A minibinder against RaiA

A single tyrosine, set among several histidines, marks the site studied here on the ribosome-associated translation inhibitor RaiA from Deltaproteobacteria. The binder was a helical protein of 67 residues.

Target sequence: MKLDIVFKEMESTEAIKQHIRERAEKLEPYIAPDEYVRVALEAKFKGQRHQAEIDWNCNLTKKNYHAKAEGHHLYTQIDEIFQKVLKQVHNNHKKTIDARRRSEPLKKIPAA

Starting binder sequence: QNLEGLSPRERRQARLNNYYNQGEQYISYNLKRGKPFDQALATFLAGLPEKDRAATRRYLRRWRRSQ

Predicted starting complex, target first:
């Protein structure tokens, strides 16, 4: 996974970057090593509100995973966008597993 | 943050104000999760440029006392 973090109207800090990296680790099993995950953080109204946004285009499933959160608690908003994307990923992996299970040959050929 | 047309001193203060806001958010988040204030403060400051740590520490300690 290649993580791209964008800061809009706010300074970059290692505290935020590390927080994002830790949450992104939960997504890593689902993301190819050469795929990009973009996280954009924006301060609004001189830091009174913040928006966090995550975006990832999965090459395998051809799906775009996207989430946004806005409010007064930046670190909570970061948690929220990762939770939302992880739910989307889990839902699509369940559908993919179910589709593979239905399309597999009726039996593996253990005697063949 | 809009830095266009700001003096070097004004740019530094804008950067410091952003660190102050981010420090409040980081510390508040971690205090709710049981991390001691001094530990959260030290971790946040370690991730800042060294030149900005003293001012940010003074601000966040004052902010903590007012909570």
């Amino acid at each position: 996974m290649k993580l791209d973090i964008v800061f809009k109207e706010m300074e970059s800090t290692e505290a935020i970057k590390q927080h994002i990296r830790e949450r992104a680790e939960k997504l890593e099993p689902y993301i190819a090593p050469d795929e990009y995950v973009r996280v954009a953080l924006e301060a609004k109204f001189k830091g009174q509100r913040h928006q966090a946004e995550i975006d990832w285009n999965c090459n395998l499933t051809k799906k775009n995973y996207h989430a946004k959160a806005e409010g007064h608690h930046l670190y909570t908003q970061i948690d929220e966008i990762f939770q939302k994307v992880l739910k989307q990923v889990h839902n699509n992996h369940k559908k993919t597993i179910d589709a593979r299970r239905r399309s597999e040959p009726l039996k593996k050929i253990p005697a063949a | 943050q809009n830095l266009e047309g700001l003096s070097p001193r004004e740019r530094r203060q804008a950067r410091l104000n952003n660190y102050y806001n981010q420090g409040e958010q980081y510390i508040s988040y971690n205090l709710k999760r049981g991390k001691p204030f001094d530990q959260a403060l030290a971790t946040f400051l370690a991730g800042l440029p060294e030149k900005d740590r003293a001012a940010t520490r003074r601000y966040l300690r004052r902010w903590r006392r007012s909570q």

That tyrosine, the target's Y75, belonged to a helical patch with H19, R23 and D79. The site also took in a loop from E9 to T13 and a region around G47 and H50, and the binder faced all three with its first helix. Nothing was measured in the laboratory: the structures were computed, and each outcome was judged from the predicted interface. Every trial changed the best binder so far, called the template, and was compared with it.

1. The first change was Q to K at position 22, in the first helix. The glutamine had hydrogen-bonded to the target's T13 and E11 backbone and rested against I16. A large predicted loss followed, and the variant could not be placed reliably. Lysine's side chain cannot accept hydrogen bonds, and its charge probably suited this niche poorly.

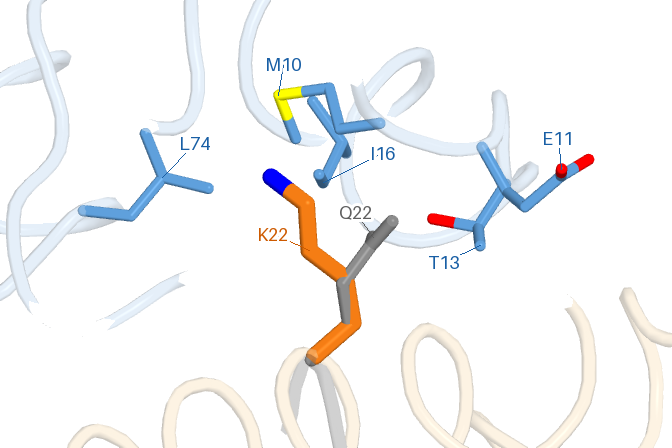
Q to K at position 22, overlaid on the template's pose near target E11, T13 and I16, with the old side chain gray, the new one orange and target residues blue. In every panel, a dashed line is a polar contact in that particular model; the text counts only contacts that most of the models share.

2. N to S at position 18 replaced a first-helix residue that lay against target M10 and E11 and bonded to the E11 backbone. This brought a predicted gain and became the template. Serine kept the bond but left M10, while binder Q22 moved from target I16 onto M10 and T13. The smaller side chain may have let the helix settle better against the loop.

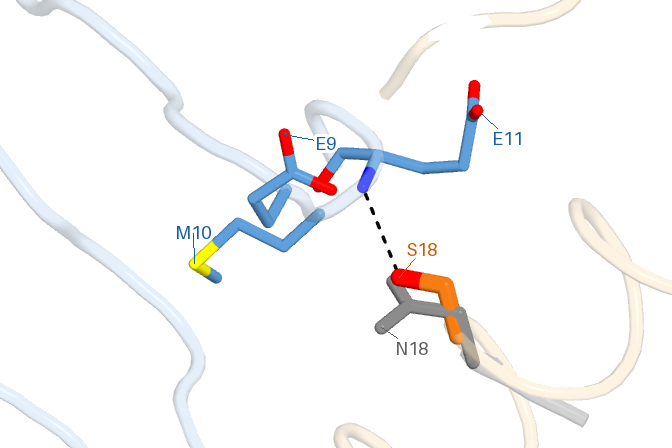
N to S at position 18, beside target E9, M10 and E11.

3. Three changes came together: Q to S at position 25, Y to H at 29 and A to Y at 55, away from the interface. Q25 had touched target H50, L74 and Y75 and bonded to the H72 and L74 backbone. Y29 had lain against H19, Y75 and D79, hydrogen-bonding to R23 and D79. The outcome was a predicted loss. Histidine reached neither charged residue, serine held only L74 and Y75, and binder N21 lost its hydrogen bonds. Shortened reach was a plausible cause, though no change was isolated.

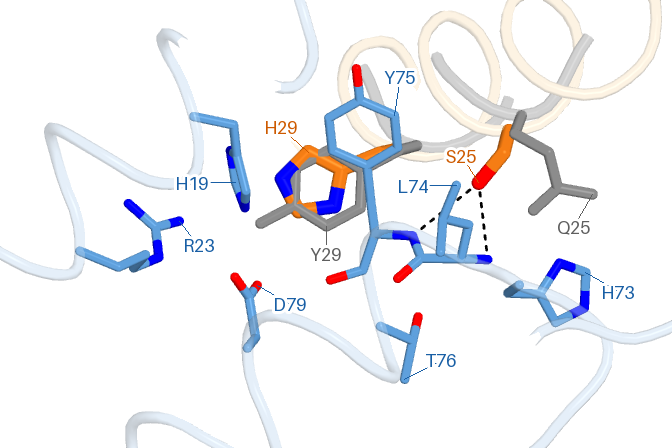
Q to S at position 25 and Y to H at 29, near target R23, L74, Y75 and D79.

4. Q to P at position 1 altered the binder's terminus, which had grazed target E9, M10 and E11. The prediction was essentially unchanged, and the template stayed. Proline made no lasting contact, suggesting that the glutamine had contributed little.

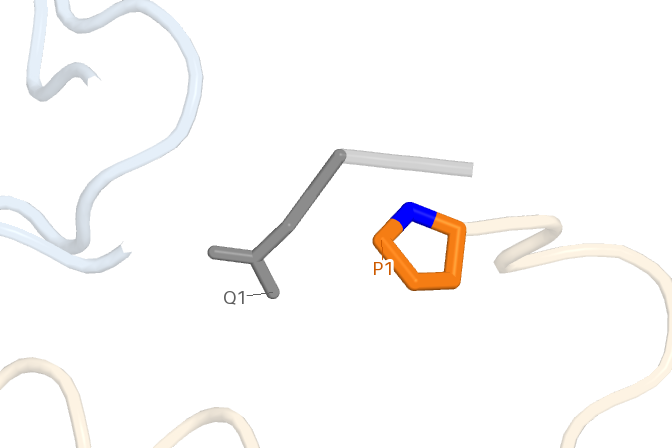
Q to P at position 1, with the old binder overlaid on the new pose and no target residue near enough to draw.

5. Y to D at position 29 replaced the first-helix ring that spanned target H19, R23, Y75 and D79. The predicted loss was large, and no dependable binding arrangement emerged. Aspartate was probably too short to cover this patch, and would have brought negative charge toward D79.

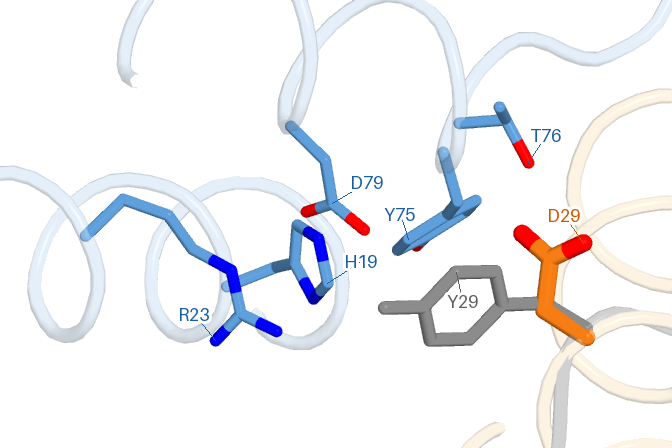
Y to D at position 29, overlaid on the template's pose near target H19, R23, Y75 and D79.

6. Q to N at position 25 shortened the first-helix amide that reached target H50, H72, L74 and Y75. Neither gain nor loss was predicted, so glutamine was retained. Asparagine kept the L74 backbone bond and its contact with L74 and Y75, implying that the reach to H50 and H72 was dispensable.

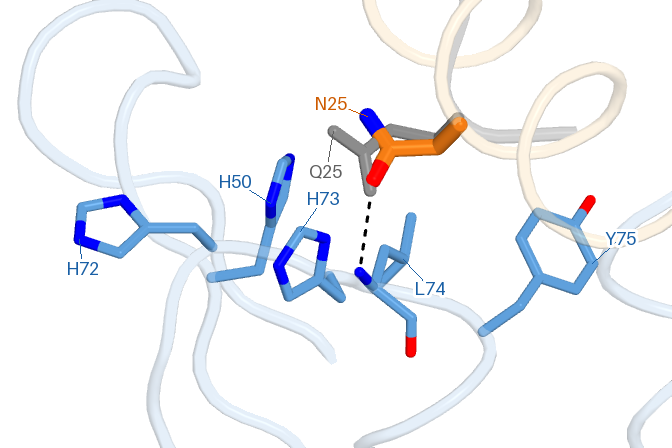
Q to N at position 25, among target H50, H72, L74 and Y75.

7. This trial combined Q to F at position 1, S to A at 18 and Y to I at 19. Q1 had brushed the target loop, S18 had bonded to its E11 backbone, and Y19 had leaned on E11 and T13. Together they gave a large predicted loss. Phenylalanine settled on E9 to E11, but alanine lacked the hydrogen bond, isoleucine only skimmed E11, and binder N21 left target G47 and H50. The terminal contact apparently could not offset the helix's losses.

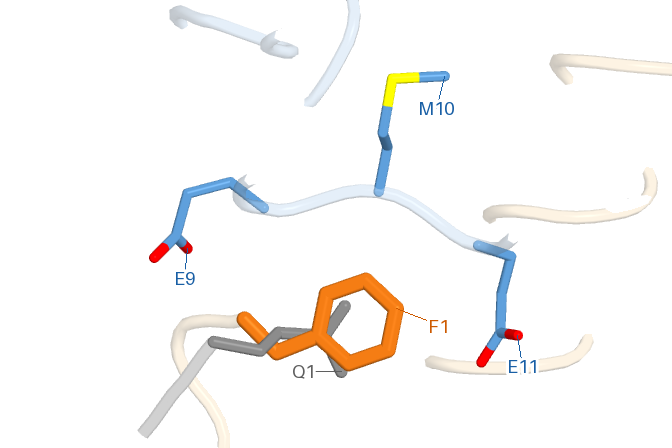
Q to F at position 1, beside target E9, M10 and E11.

8. Q to E at position 1 accompanied R to W at 15 and Y to F at 19. All three original residues had touched target E11, Q1 only faintly, and Y19 had also met T13. Again a large loss was predicted. Glutamate lost touch with the target, tryptophan bonded to E11, and phenylalanine kept the tyrosine's partners. These contacts did not explain the result, although a more negative binder may have suited the acidic loop less well.

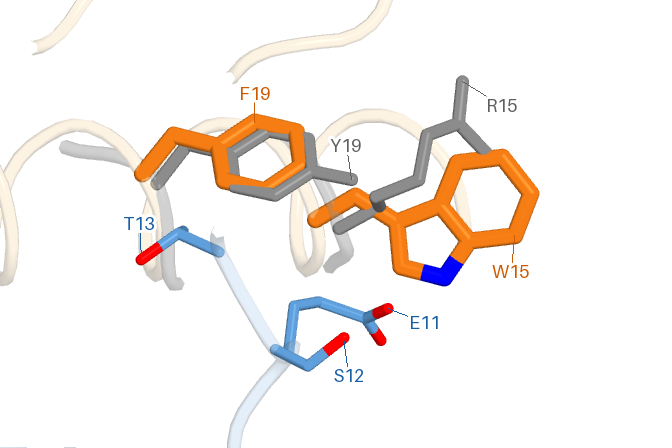
R to W at position 15 and Y to F at 19, near target E11, S12 and T13.

9. The next changes were L to Y at position 3, in the terminal loop, and A to V at 14 and N to M at 21, in the first helix. Only N21 had engaged the target, bonding to H50 and the G47 backbone. A predicted gain carried all three into the template. Tyrosine added a hydrogen bond to target E11, methionine lay against G47 and H50, and valine made no steady contact. The new bond or the flexible nonpolar side chain could each have helped.

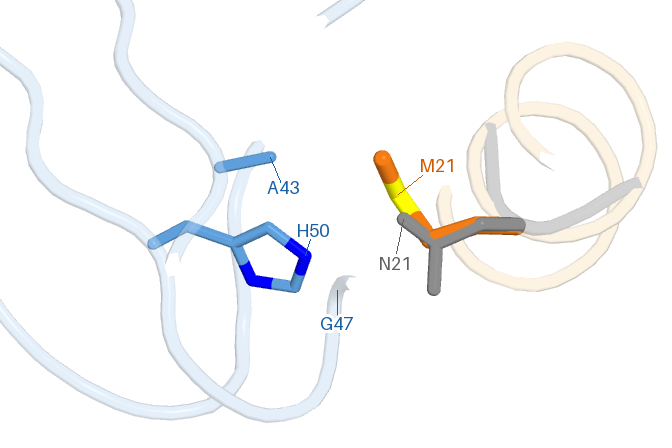
N to M at position 21, near target A43, G47 and H50.

10. M to R at position 21 was joined by Q to E at 25 and P to S at 49. M21 had covered target G47 and H50, Q25 had reached H50, H72, L74 and Y75, and the loop proline had no partner. The set produced a predicted loss. Arginine merely grazed target K46 and G47, while glutamate kept only L74 and Y75. Since asparagine had tolerated a similar retreat, the new charges or the uncovered H50 seemed likelier causes.

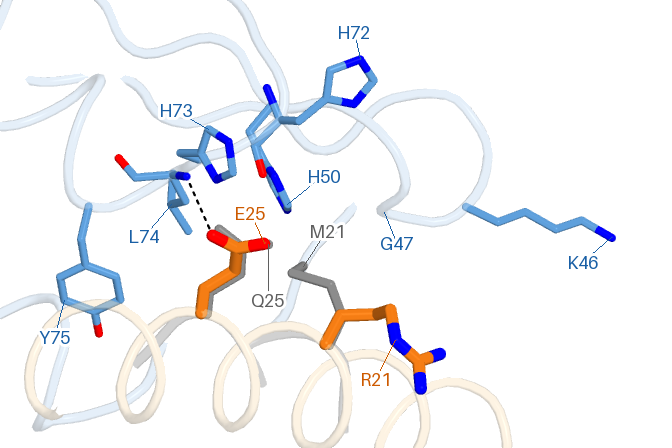
M to R at position 21 and Q to E at 25, near target K46, G47, H50 and L74.

11. S to A at position 18, Y to F at 26 and Y to F at 29 removed three hydroxyls from the first helix. S18 had bonded to the target's E11 backbone and Y29 to R23 and D79, while Y26 had rested on A15 and Y75. The result was a large predicted loss, with the binder's placement left uncertain. Removing hydrogen bonds at two separate patches may have been too costly.

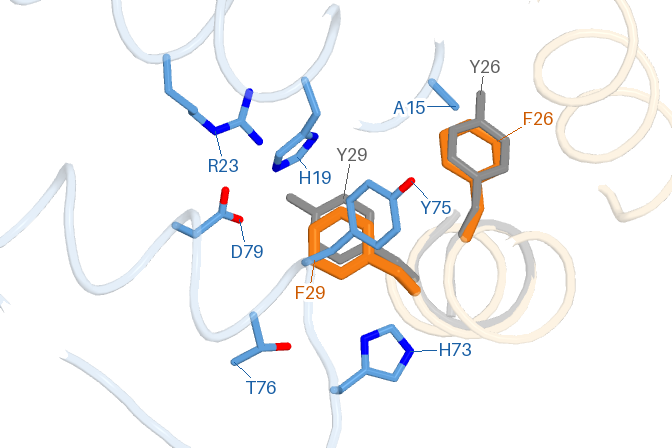
Y to F at positions 26 and 29, near target A15, R23, Y75 and D79.

12. Y to R at position 29 put a positive charge where the tyrosine had bonded to both R23 and D79 of the target. It led to a large predicted loss. Arginine kept H19 and Y75 and formed a salt bridge with D79, but both it and binder R33 lay close to target R23. Repulsion probably outweighed the bridge, whereas a neutral hydroxyl could serve both charges.

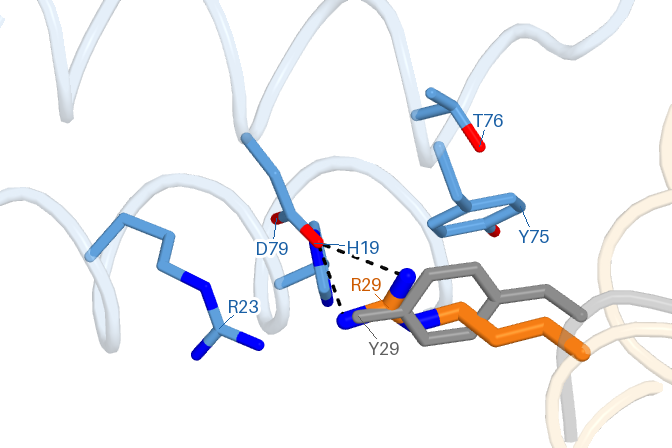
Y to R at position 29, near target H19, R23, Y75 and D79.

13. Q to D at position 22 came with Y to L at 26 and L to Y at 48. Q22 had engaged target M10, E11 and T13, Y26 had met A15 and Y75, and the loop residue L48 had touched T13. A large loss was predicted, and no credible complex was obtained. Aspartate cannot donate hydrogen bonds as glutamine does, though the other two changes may also have contributed.

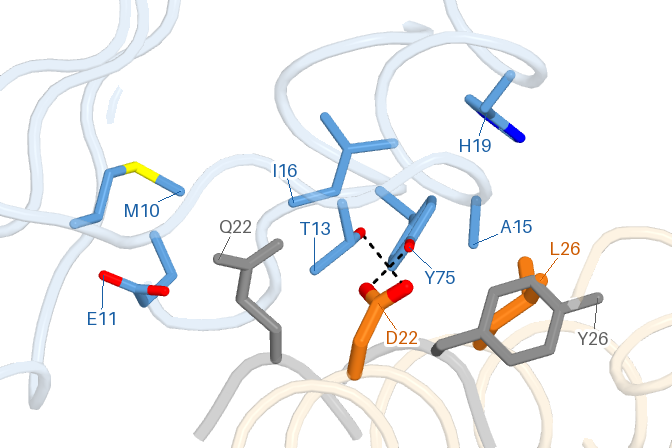
Q to D at position 22 and Y to L at 26, near target E11, T13, A15 and Y75.

14. Q to L at position 1 replaced a terminal residue that now rested on target E9, M10 and E11. This was neutral in the prediction and was not adopted. Leucine kept the same partners, suggesting that the amide was unimportant, and binder M21 slipped off target G47 without evident cost.

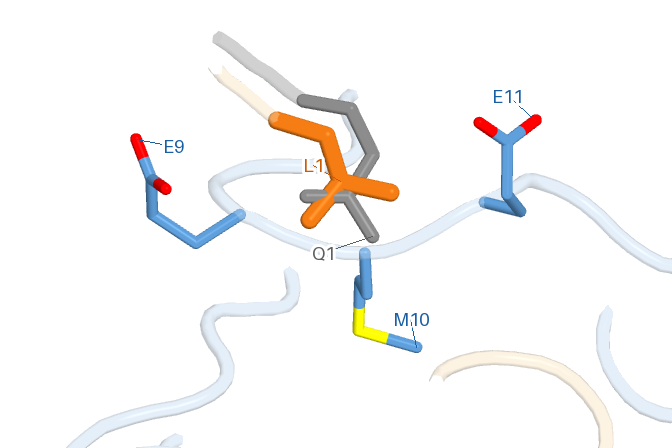
Q to L at position 1, beside target E9, M10 and E11.

15. S to N at position 18 restored the original residue in place of the serine bonded to the target's E11 backbone. The reversal gave a predicted loss. Asparagine kept that bond and regained M10, but binder Q22 lost M10, and M21 and Q25 lost target G47 and H50 respectively. Despite added contacts from binder Q1 and Y3, the larger residue again seemed to seat the helix less well.

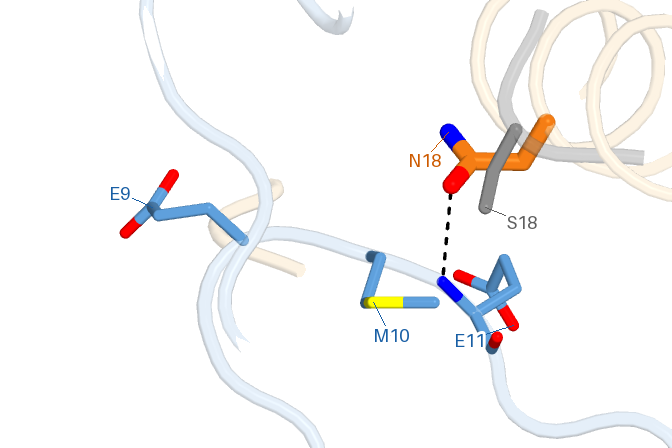
S to N at position 18, beside target E9, M10 and E11.

16. N to K at position 2, Y to M at 29 and R to N at 33 were tried together. N2 had brushed target E9, R33 had brushed D79, and Y29 had bonded to R23 and D79. A large predicted loss resulted. Lysine settled against E9, asparagine made no lasting contact, and methionine kept only H19 and Y75. The missing hydroxyl bonds were the likeliest cause, though this was not isolated.

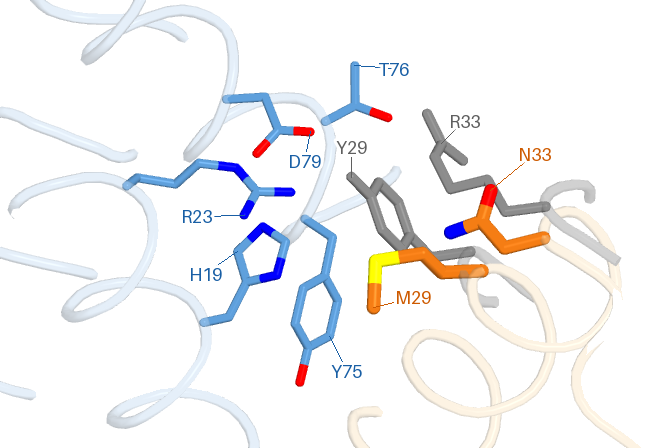
Y to M at position 29 and R to N at 33, near target H19, R23, Y75 and D79.

17. Y to F at position 26, made alone, took the hydroxyl from the ring lying against target A15 and Y75. No appreciable difference was predicted, and the template stood. Phenylalanine kept both contacts, so the ring appeared sufficient, which pointed to positions 18 and 29 as the trouble in trial 11.

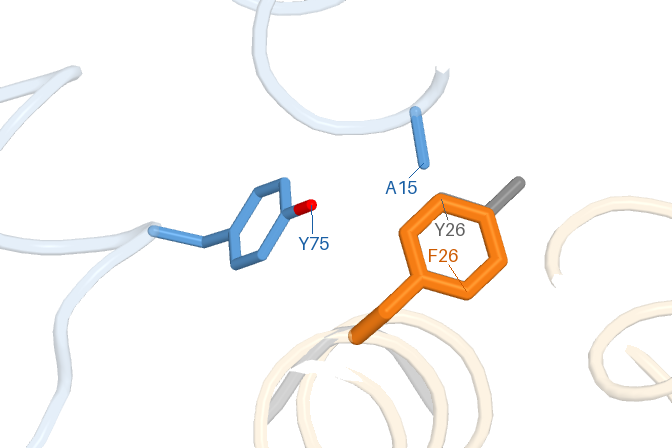
Y to F at position 26, beside target A15 and Y75.

18. Y to D at position 3, Q to A at 22 and L to I at 48 all concerned the target loop. Y3 had bonded to E11, Q22 to T13 and the E11 backbone, and L48 had touched T13. The predicted loss was large, leaving no trustworthy placement. Alanine could make neither of glutamine's bonds, and aspartate may have been repelled by E11.

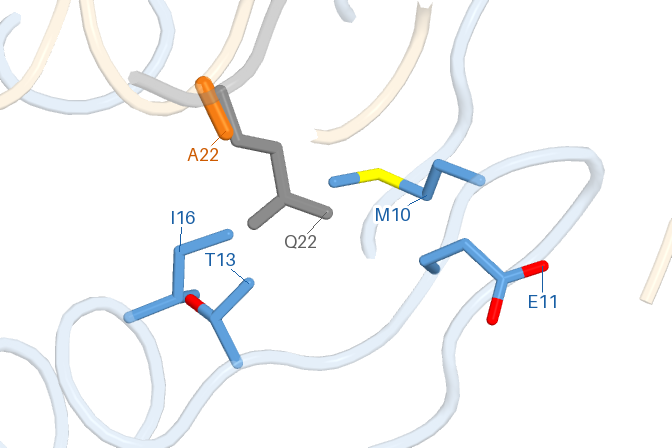
Q to A at position 22, near target M10, E11, T13 and I16.

19. R to K at position 15 was combined with Y to F at 29 and L to M at 48. R15 had touched target E11, Y29 had bonded to R23 and D79, and L48 had met T13. These changes yielded a predicted loss. Lysine kept E11, but phenylalanine held only H19 and Y75, and neither methionine nor binder Q22 lay against T13. A new backbone bond between binder G47 and target E14 apparently did not compensate.

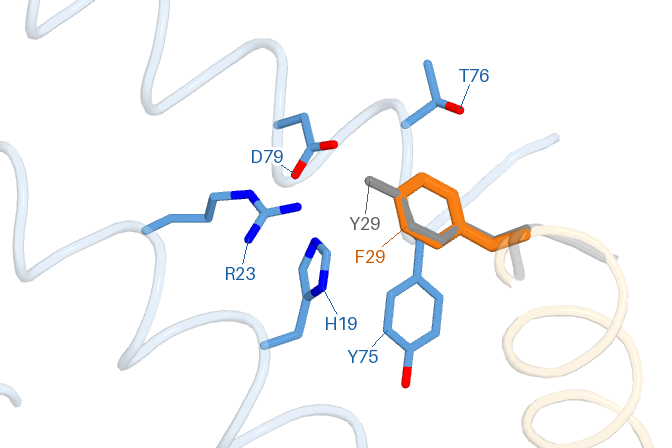
Y to F at position 29, near target H19, R23, Y75 and D79.

The best design was the template from trial 9, a large predicted gain over the start, with a confidently modelled interface. It carried L to Y at position 3, A to V at 14, N to S at 18 and N to M at 21.

Final binder sequence: QNYEGLSPRERRQVRLNSYYMQGEQYISYNLKRGKPFDQALATFLAGLPEKDRAATRRYLRRWRRSQ

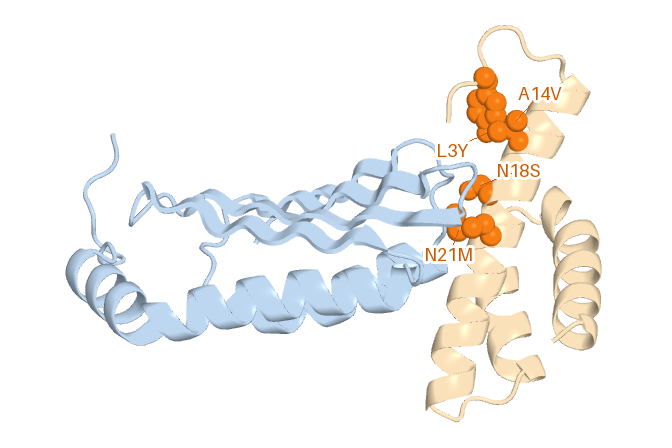
The final complex, with the target pale blue, the binder pale orange and side chains differing from the start as orange spheres.

The predictions favored two neutral hydrogen-bonding anchors on the binder's first helix: glutamine at 22, for the target's E11 backbone and T13, and tyrosine at 29, with its ring against H19 and Y75 and its hydroxyl serving R23 and D79. Every variant that changed either showed a predicted loss, including the single changes to lysine at 22 and to aspartate or arginine at 29.

Around these anchors, the predictions preferred a small serine to asparagine at 18, and accepted either amide at 25 for the target's L74 backbone and either tyrosine or phenylalanine at 26 for A15 and Y75. Methionine at 21, against target G47 and H50, and tyrosine at 3, bonded to E11, were favored only as part of a group. Position 1 was tolerant, while R15, Y19 and L48 were changed only in combinations with predicted losses and seemed safest kept. Above all, the predictions argued against charging or shortening the anchors, or trading their hydrogen bonds for nonpolar contact alone.